Q: What is the target, and where does the binder meet it? These are the starting sequences.

Target: MHPLRLDDLDRNIIARLVENGRESFAALGLRVGLSTAATKRRVDRLRAEGVIRRFTAEIEPTALGWTIEAFVELYCEGRVPPDGMRELALSIPEVSEAYTVTGEADGILLVRASDAAHFERVLGVIRNHPGVSRTRSAVVLSHL

Binder: MSEQQRDYFSWMQRVLAWLERNLEELAKIDNPRERRKFYEFIRPQIKVSKQLFERYRKEGLLTEENIREVDERLKRIERRFRELS

This is the structural model for those sequences.
């Protein structure tokens, strides 16, 4: 992704879309001081350049049957190729994000599961994952 | 065999053992819906394991002997996976 020849109007458009991705070009234009057509052209350019990667929806996880969301810290031993570890972790469908991090843990996974029993099974597979010596879970109670 | 090749071979052996354990668990599932879910849970793990193996082979991180062993074991894993579908 290229950083970026974003002017102030582009930045204002982006800021508005972060708050409301369904704002019409007319409404967006009024807020940033552009015609509907000029606003559309800018949004189209931002999409074509990859600055706006996609428009999407954030879905309540429980509507999809996911009642557990957790950050799972990985503590690894020794001779583990980092890229192989990450790719294998992401091969687990319930793992939606995986990161190597600084600090005590070696990695952090974002895990979603339908219930506590499902989560326990996923943790079992993660704990047995090649190179992982132990895990530490923090179940998400709410989003702030 | 270099120390690096030994480390990568040991890692691949652990990956293969992990896949084999998951297949053993799959084989124990009687409920058809849960079995299908676990089957689809395993599929991407096999795919990524094959990709890692191919990369390590291509980069010279495994000896010819190690490549032969991993390849044969991975083929057995894939065959077993298809049989459990």
């Amino acid at each position: 992704m290229h950083p970026l020849r974003l002017d102030d109007l582009d930045r204002n458009i982006i800021a508005r879309l972060v708050e409301n991705g369904r704002e019409s070009f007319a409404a967006l234009g009024l807020r940033v001081g552009l015609s509907t057509a000029a606003t559309k052209r800018r949004v189209d350019r931002l999409r074509a350049e990859g600055v706006i990667r996609r428009f999407t929806a954030e879905i309540e996880p429980t509507a999809l049957g996911w009642t557990i969301e957790a950050f799972v810290e990985l503590y690894c031993e020794g001779r583990v190729p980092p890229d192989g570890m990450r790719e294998l972790a992401l091969s687990i469908p319930e793992v939606s994000e995986a990161y190597t991090v600084t600090g005590e843990a070696d990695g952090i996974l974002l895990v979603r599961a339908s219930d506590a029993a499902h989560f326990e099974r996923v943790l079992g597979v993660i704990r047995n994952h090649p190179g992982v010596s132990r895990t530490r879970s923090a179940v998400v109670l709410s989003h702030l | 065999m270099s120390e690096q090749q030994r480390d990568y071979f040991s890692w691949m052996q652990r990956v293969l053992a992990w896949l084999e354990r998951n297949l053993e668990e799959l084989a124990k599932i009687d409920n058809p819906r849960e079995r299908r879910k676990f089957y689809e849970f395993i599929r991407p793990q096999i795919k990524v394991s094959k990709q890692l193996f191919e990369r390590y082979r291509k980069e010279g991180l495994l000896t010819e002997e190690n490549i032969r062993e991993v390849d044969e074991r991975l083929k057995r894993i894939e065959r077993r996976f298809r049989e459990l579908s």

A: The target is a DNA-binding transcriptional regulator of the Lrp family, from Actinomycetota. Its site includes the loop at R79 to P81, helical surfaces around L88 and V125, and the loop at P130. The 85-residue minibinder covers it with helices 1 and 2. All structures and outcomes here are computed predictions, with no measurement behind them.

Q: What happens with D7→Y and N22→V in the binder?

A: The pair is predicted to be damaging. In helix 1, D7 forms a salt bridge with target R79, while N22 only grazes target V125. Tyrosine removes the charge pairing, a possible cause, but the design cannot be placed reliably on the target, so its new contacts are unknown.

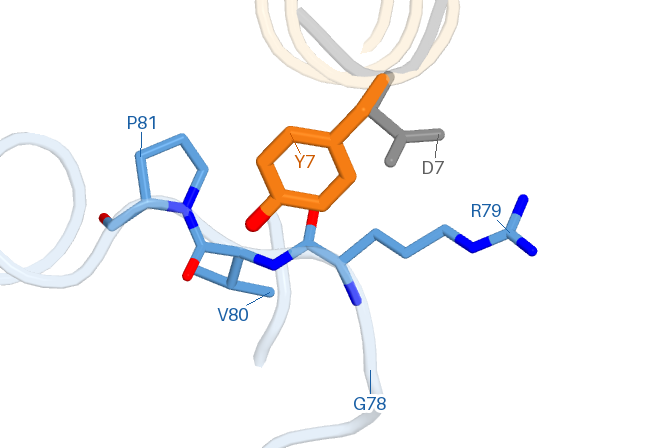
D7→Y overlaid on the earlier pose, with the old side chain gray, the new one orange and target G78 to P81 blue. In every panel, a dashed line is a polar contact in that particular model; the discussion ignores those that don't recur across predictions.

Q: How about Q45→N with L52→M?

A: This design also comes out as damaging against the start. In helix 2, Q45 lightly touches target L88, S91 and I92, and L52 rests against target G84 and L88. Flexible methionine may fit there less well, though no dependable pose shows it.

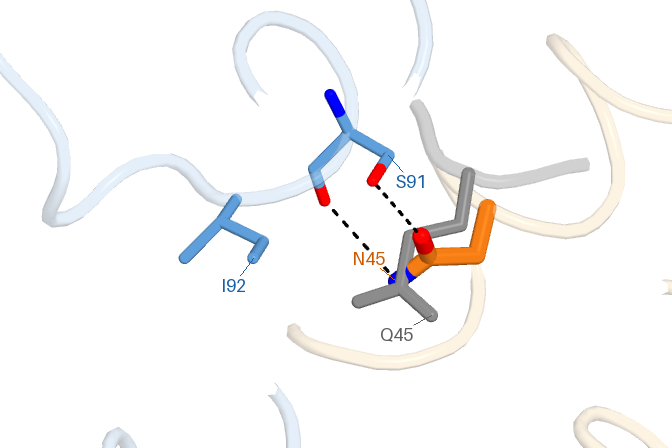
Q45→N beside target S91 and I92.

Q: And W11→T with S49→L?

A: The prediction is damaging. Binder W11 spreads across target V80, P81, G84, M85, L88 and P130, whereas S49 just brushes target L88. The new placement is uncertain, but threonine is probably too small to cover that nonpolar patch.

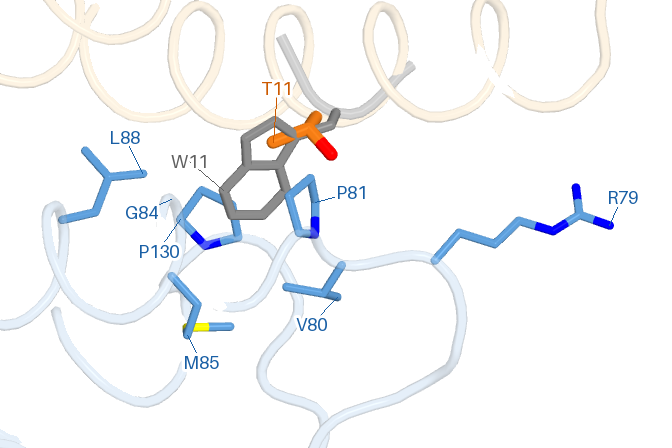
W11→T on the earlier pose, among target V80, P81, M85, L88 and P130.

Q: What do E3→D and Y56→R do?

A: They are predicted to be damaging. Both original residues are peripheral, E3 skimming target R79 and Y56 skimming target P81 and G84. No trustworthy pose emerges, and such faint contacts do not explain the result.

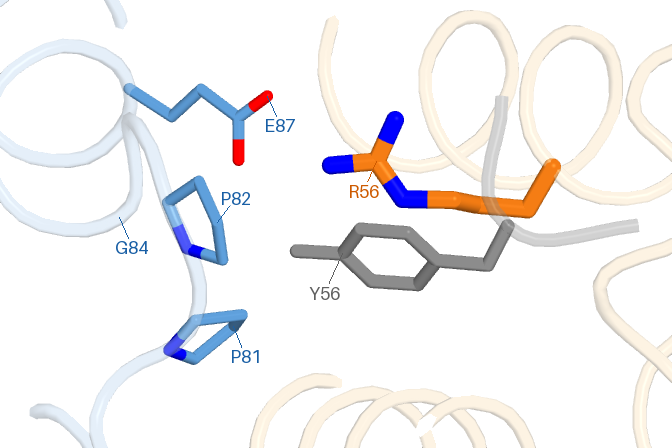
Y56→R near target P81, P82, G84 and E87.

Q: What about R14→E and V48→K?

A: That combination is modelled as damaging, with no settled pose. Binder R14 donates a hydrogen bond to the backbone of target R79, which glutamate cannot do. Binder V48 sits against target E87, L88 and S91, where a long, charged lysine may fit poorly.

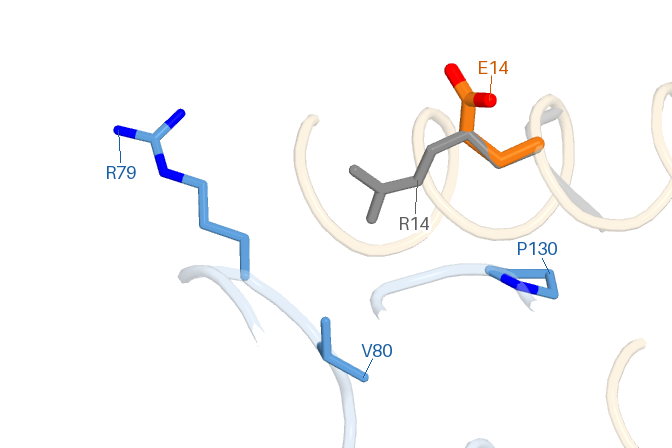
R14→E superimposed on the earlier pose, with target R79, V80 and P130.

Q: Suppose R14→E comes with W11→L instead?

A: Again the predicted effect is damaging, and the placement is unresolved. Leucine keeps binder position 11 nonpolar but offers less surface than tryptophan. Since glutamate also removes the donor to target R79, neither swap can be blamed alone.

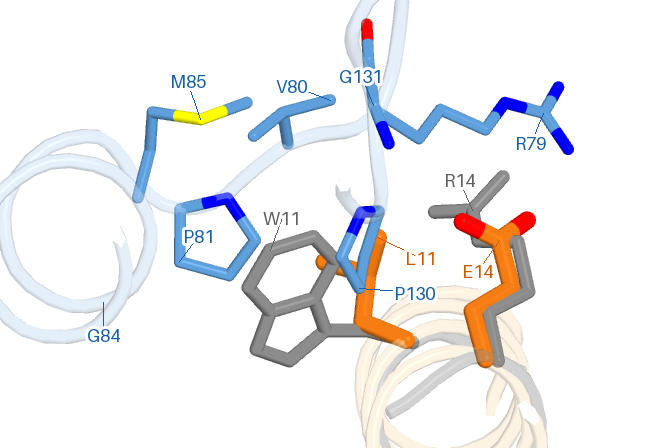
W11→L and R14→E on the earlier pose, facing target R79 to P81, M85 and P130.

Q: How do D7→E and N22→D fare?

A: They are expected to be damaging. Glutamate keeps the charge that pairs with target R79 but lengthens the side chain, and aspartate puts a charge near nonpolar target V125. Either might matter, but there is no reliable pose to inspect.

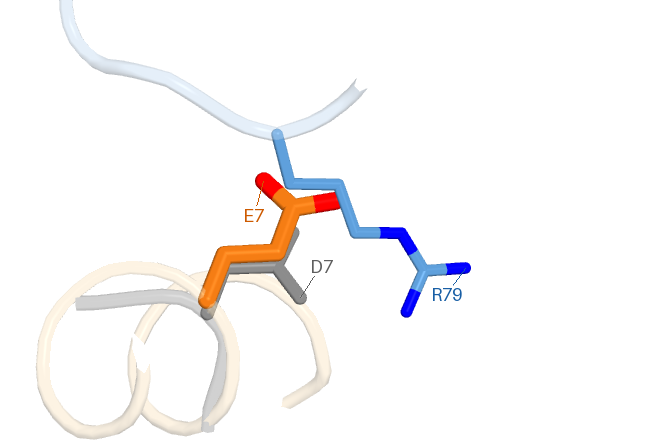
D7→E laid onto the earlier pose beside target R79.

Q: And P44→Q with L52→Q?

A: This pair is computed to be damaging, so the start remains the current lead. Binder P44 grazes target S91 and P93, and L52 supplies nonpolar contact with target G84 and L88. The glutamines have no dependable placement, leaving the cause open.

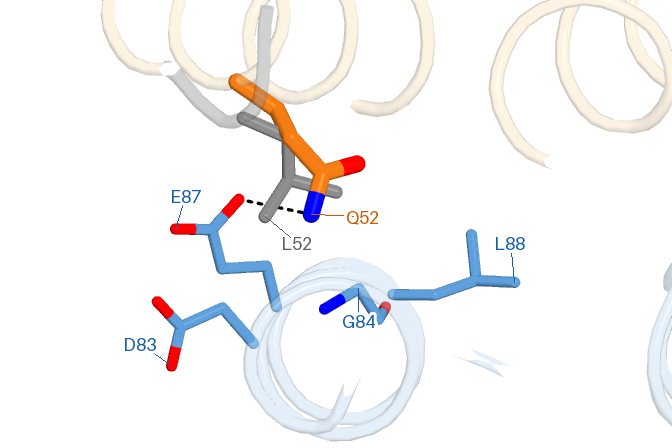
L52→Q with target D83, G84, E87 and L88.

Q: What comes of D7→F and R14→K?

A: The design is predicted to be advantageous and becomes the current lead, carrying both swaps forward. F7 gives up the salt bridge and lies against target R79, V80 and P81. K14 rests on target P130 in place of the old backbone hydrogen bond, and binder W18 gains contact with target I92. Broader nonpolar packing plausibly outweighs the lost polar bonds, though neither swap is isolated.

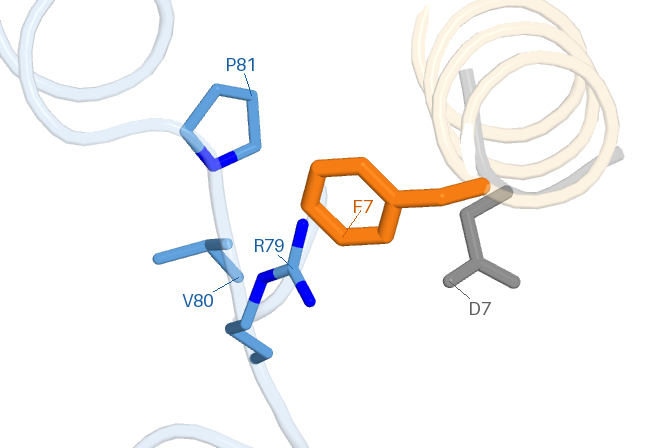
D7→F alongside target R79, V80 and P81.

Q: From there, what about F7→Y and L52→S?

A: The prediction is strongly damaging, and no clear pose results. Tyrosine adds a hydroxyl to the ring lying on target R79 to P81, while serine shortens the side chain facing target G84 and L88. Both designs with Y7 lose, but each has a second swap.

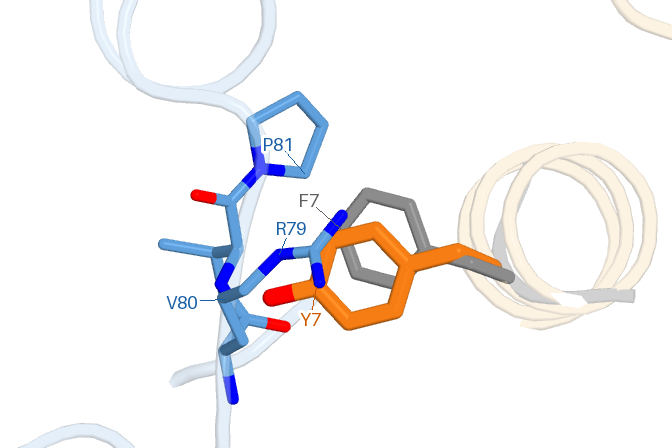
F7→Y overlaid on the earlier pose at target R79, V80 and P81.

Q: How about F7→E with Q45→R?

A: These are modelled as severely damaging. Glutamate removes the ring from the target loop, and arginine brings bulk and charge where Q45 brushes target L88, S91, I92 and V125. Both are plausible costs, although the new contacts are unknown.

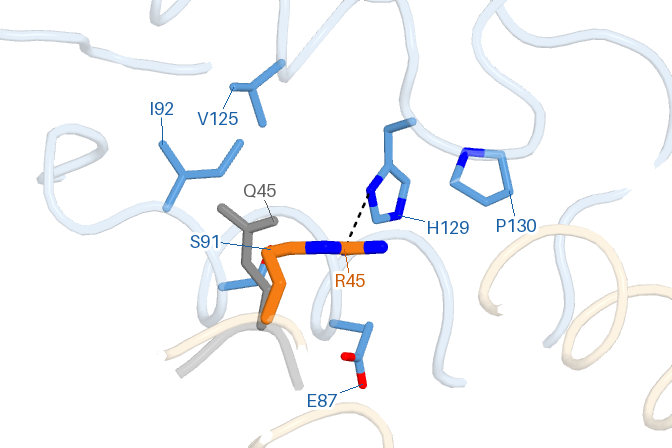
Q45→R amid target E87, S91, I92, V125 and H129.

Q: And F7→E with Q45→L?

A: Here too the predicted result is strongly damaging, without a reliable pose. Two very different residues at binder position 45 give the same outcome, which suggests, without proving, that losing F7's packing on target R79 to P81 is the shared problem.

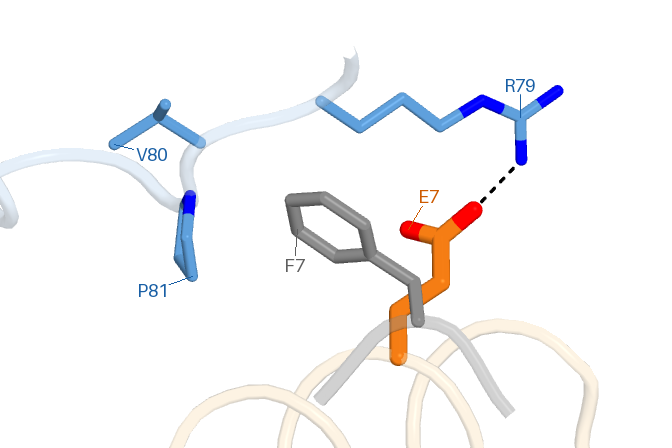
F7→E next to target R79, V80 and P81.

Q: What do F41→L and L52→Q give?

A: Together they are predicted to be strongly advantageous, and both join the current lead. Binder F41 contacts target I92, P93, E94 and V125, whereas L41 settles on target V122 and V125. Q52 leaves target G84 and L88 and just reaches target D83 and E87. Binder W11 trades target G84, M85 and L88 for H129 and G131, and binder V48 gains target L90.

This suggests a shift in seating, with leucine against two valines and glutamine toward an acidic edge. L52→Q also appears in the losing design with P44→Q, so its value may depend on its company.

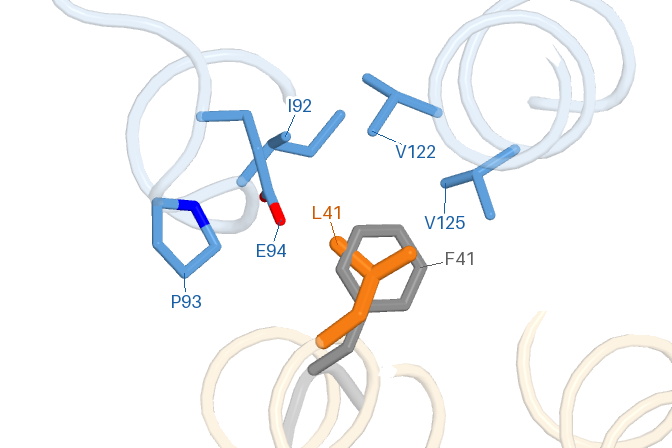
F41→L with target I92, P93, E94, V122 and V125.

Q: What happens with K14→Y and R21→K?

A: A heavily damaging effect is predicted, with the placement uncertain. In helix 1, K14 rests on target P130 and R21 hydrogen-bonds to the backbone of target N128. Tyrosine may crowd that loop, and the shorter lysine may miss the bond.

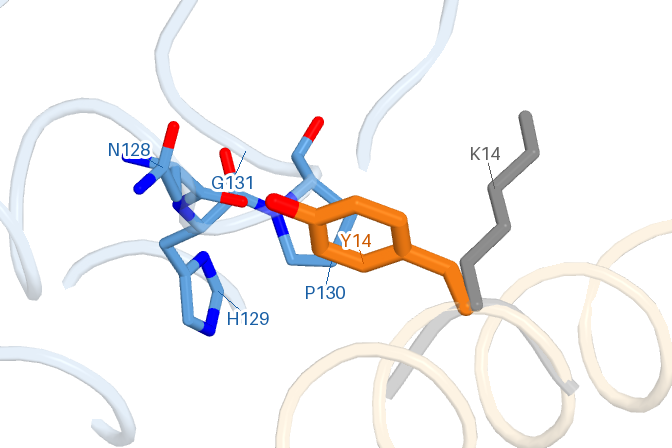
K14→Y on the earlier pose, beside target N128 to G131.

Q: And K37→E with Q52→N?

A: This design is computed to be strongly damaging. In helix 2, K37 skims target S114 and D115, while E37 forms a salt bridge with target R121. N52 packs against target E87, which Q52 only grazes. These apparent gains do not explain the loss, though an acid near target D115 may be unfavorable.

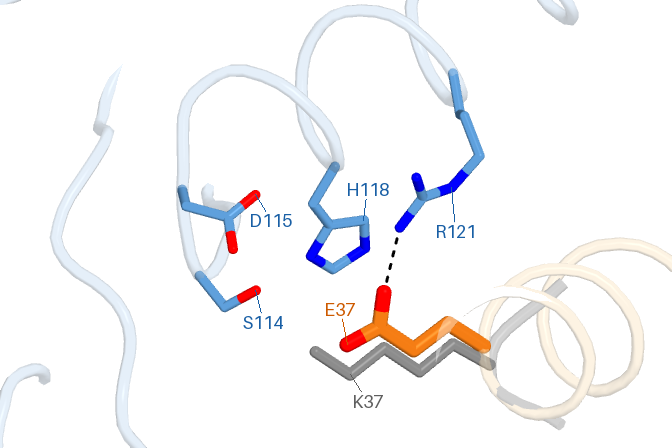
K37→E among target S114, D115, H118 and R121.

Q: What about K37→R with I67→A?

A: The pair is predicted to be advantageous, and both swaps are kept. Where lysine makes only glancing contact, R37 hydrogen-bonds to target S114, forms a salt bridge with target D115 and lies against target H118. Its broad, positively charged end suits all three. Binder position 67, in helix 3, has no lasting target contact before or after, so arginine is the likelier contributor, though it is not tested alone.

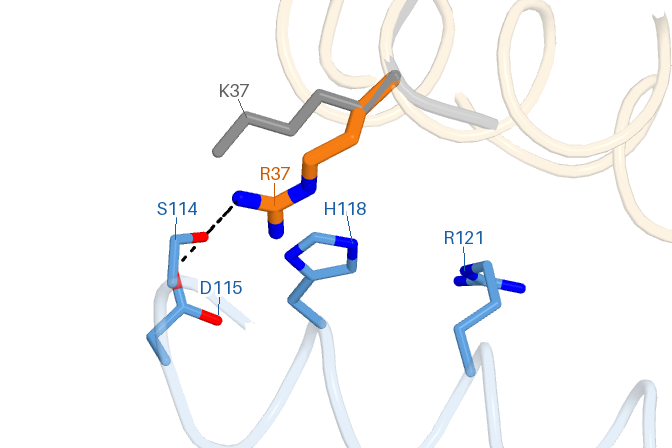
K37→R among target S114, D115, H118 and R121.

Q: Which design is best overall?

A: The current lead, which carries D7→F, R14→K, K37→R, F41→L, L52→Q and I67→A. Together these are predicted to be strongly advantageous over the start, and the interface is modelled with confidence.

Its sequence is: MSEQQRFYFSWMQKVLAWLERNLEELAKIDNPRERRRFYELIRPQIKVSKQQFERYRKEGLLTEENAREVDERLKRIERRFRELS

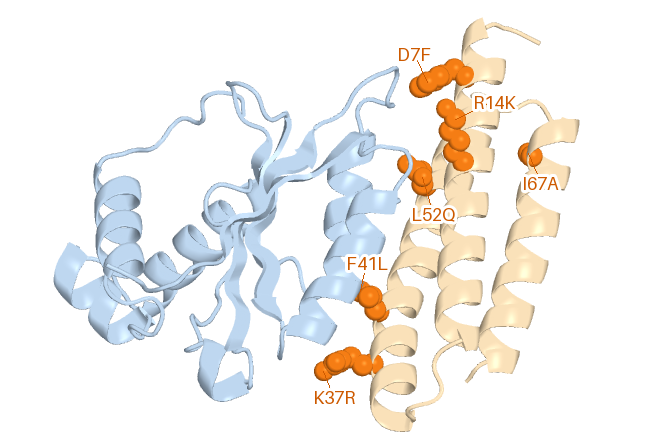
The final complex, with the target pale blue, the binder pale orange and side chains that differ from the start as orange spheres.

Q: So what does this target want from a binder?

A: The predictions favor a nonpolar center with polar partners at its edges. On binder helix 1, that means aromatics: F7 and Y8 at target P81, W11 between the target's V80 and P130 loops, and W18 across target L88, V125 and N128 to P130. Beside them, binder K14 rests on target P130 and binder R21 bonds to the backbone of target N128.

On helix 2, they favor nonpolar F38, L41 and V48 against target V125, V122 and L90, respectively. At one edge, binder R37 meets target D115 and binder E34 meets target R121. At the other, binder Q52, R55 and Y56 offer polar or positive groups to target D83 and E87.

They disfavor designs with a smaller residue at binder position 11, glutamate or tyrosine at 7 or 14, glutamate at 37, or lysine at 48. Every swap comes paired with another, so these preferences are firmer for the combinations than for any single residue.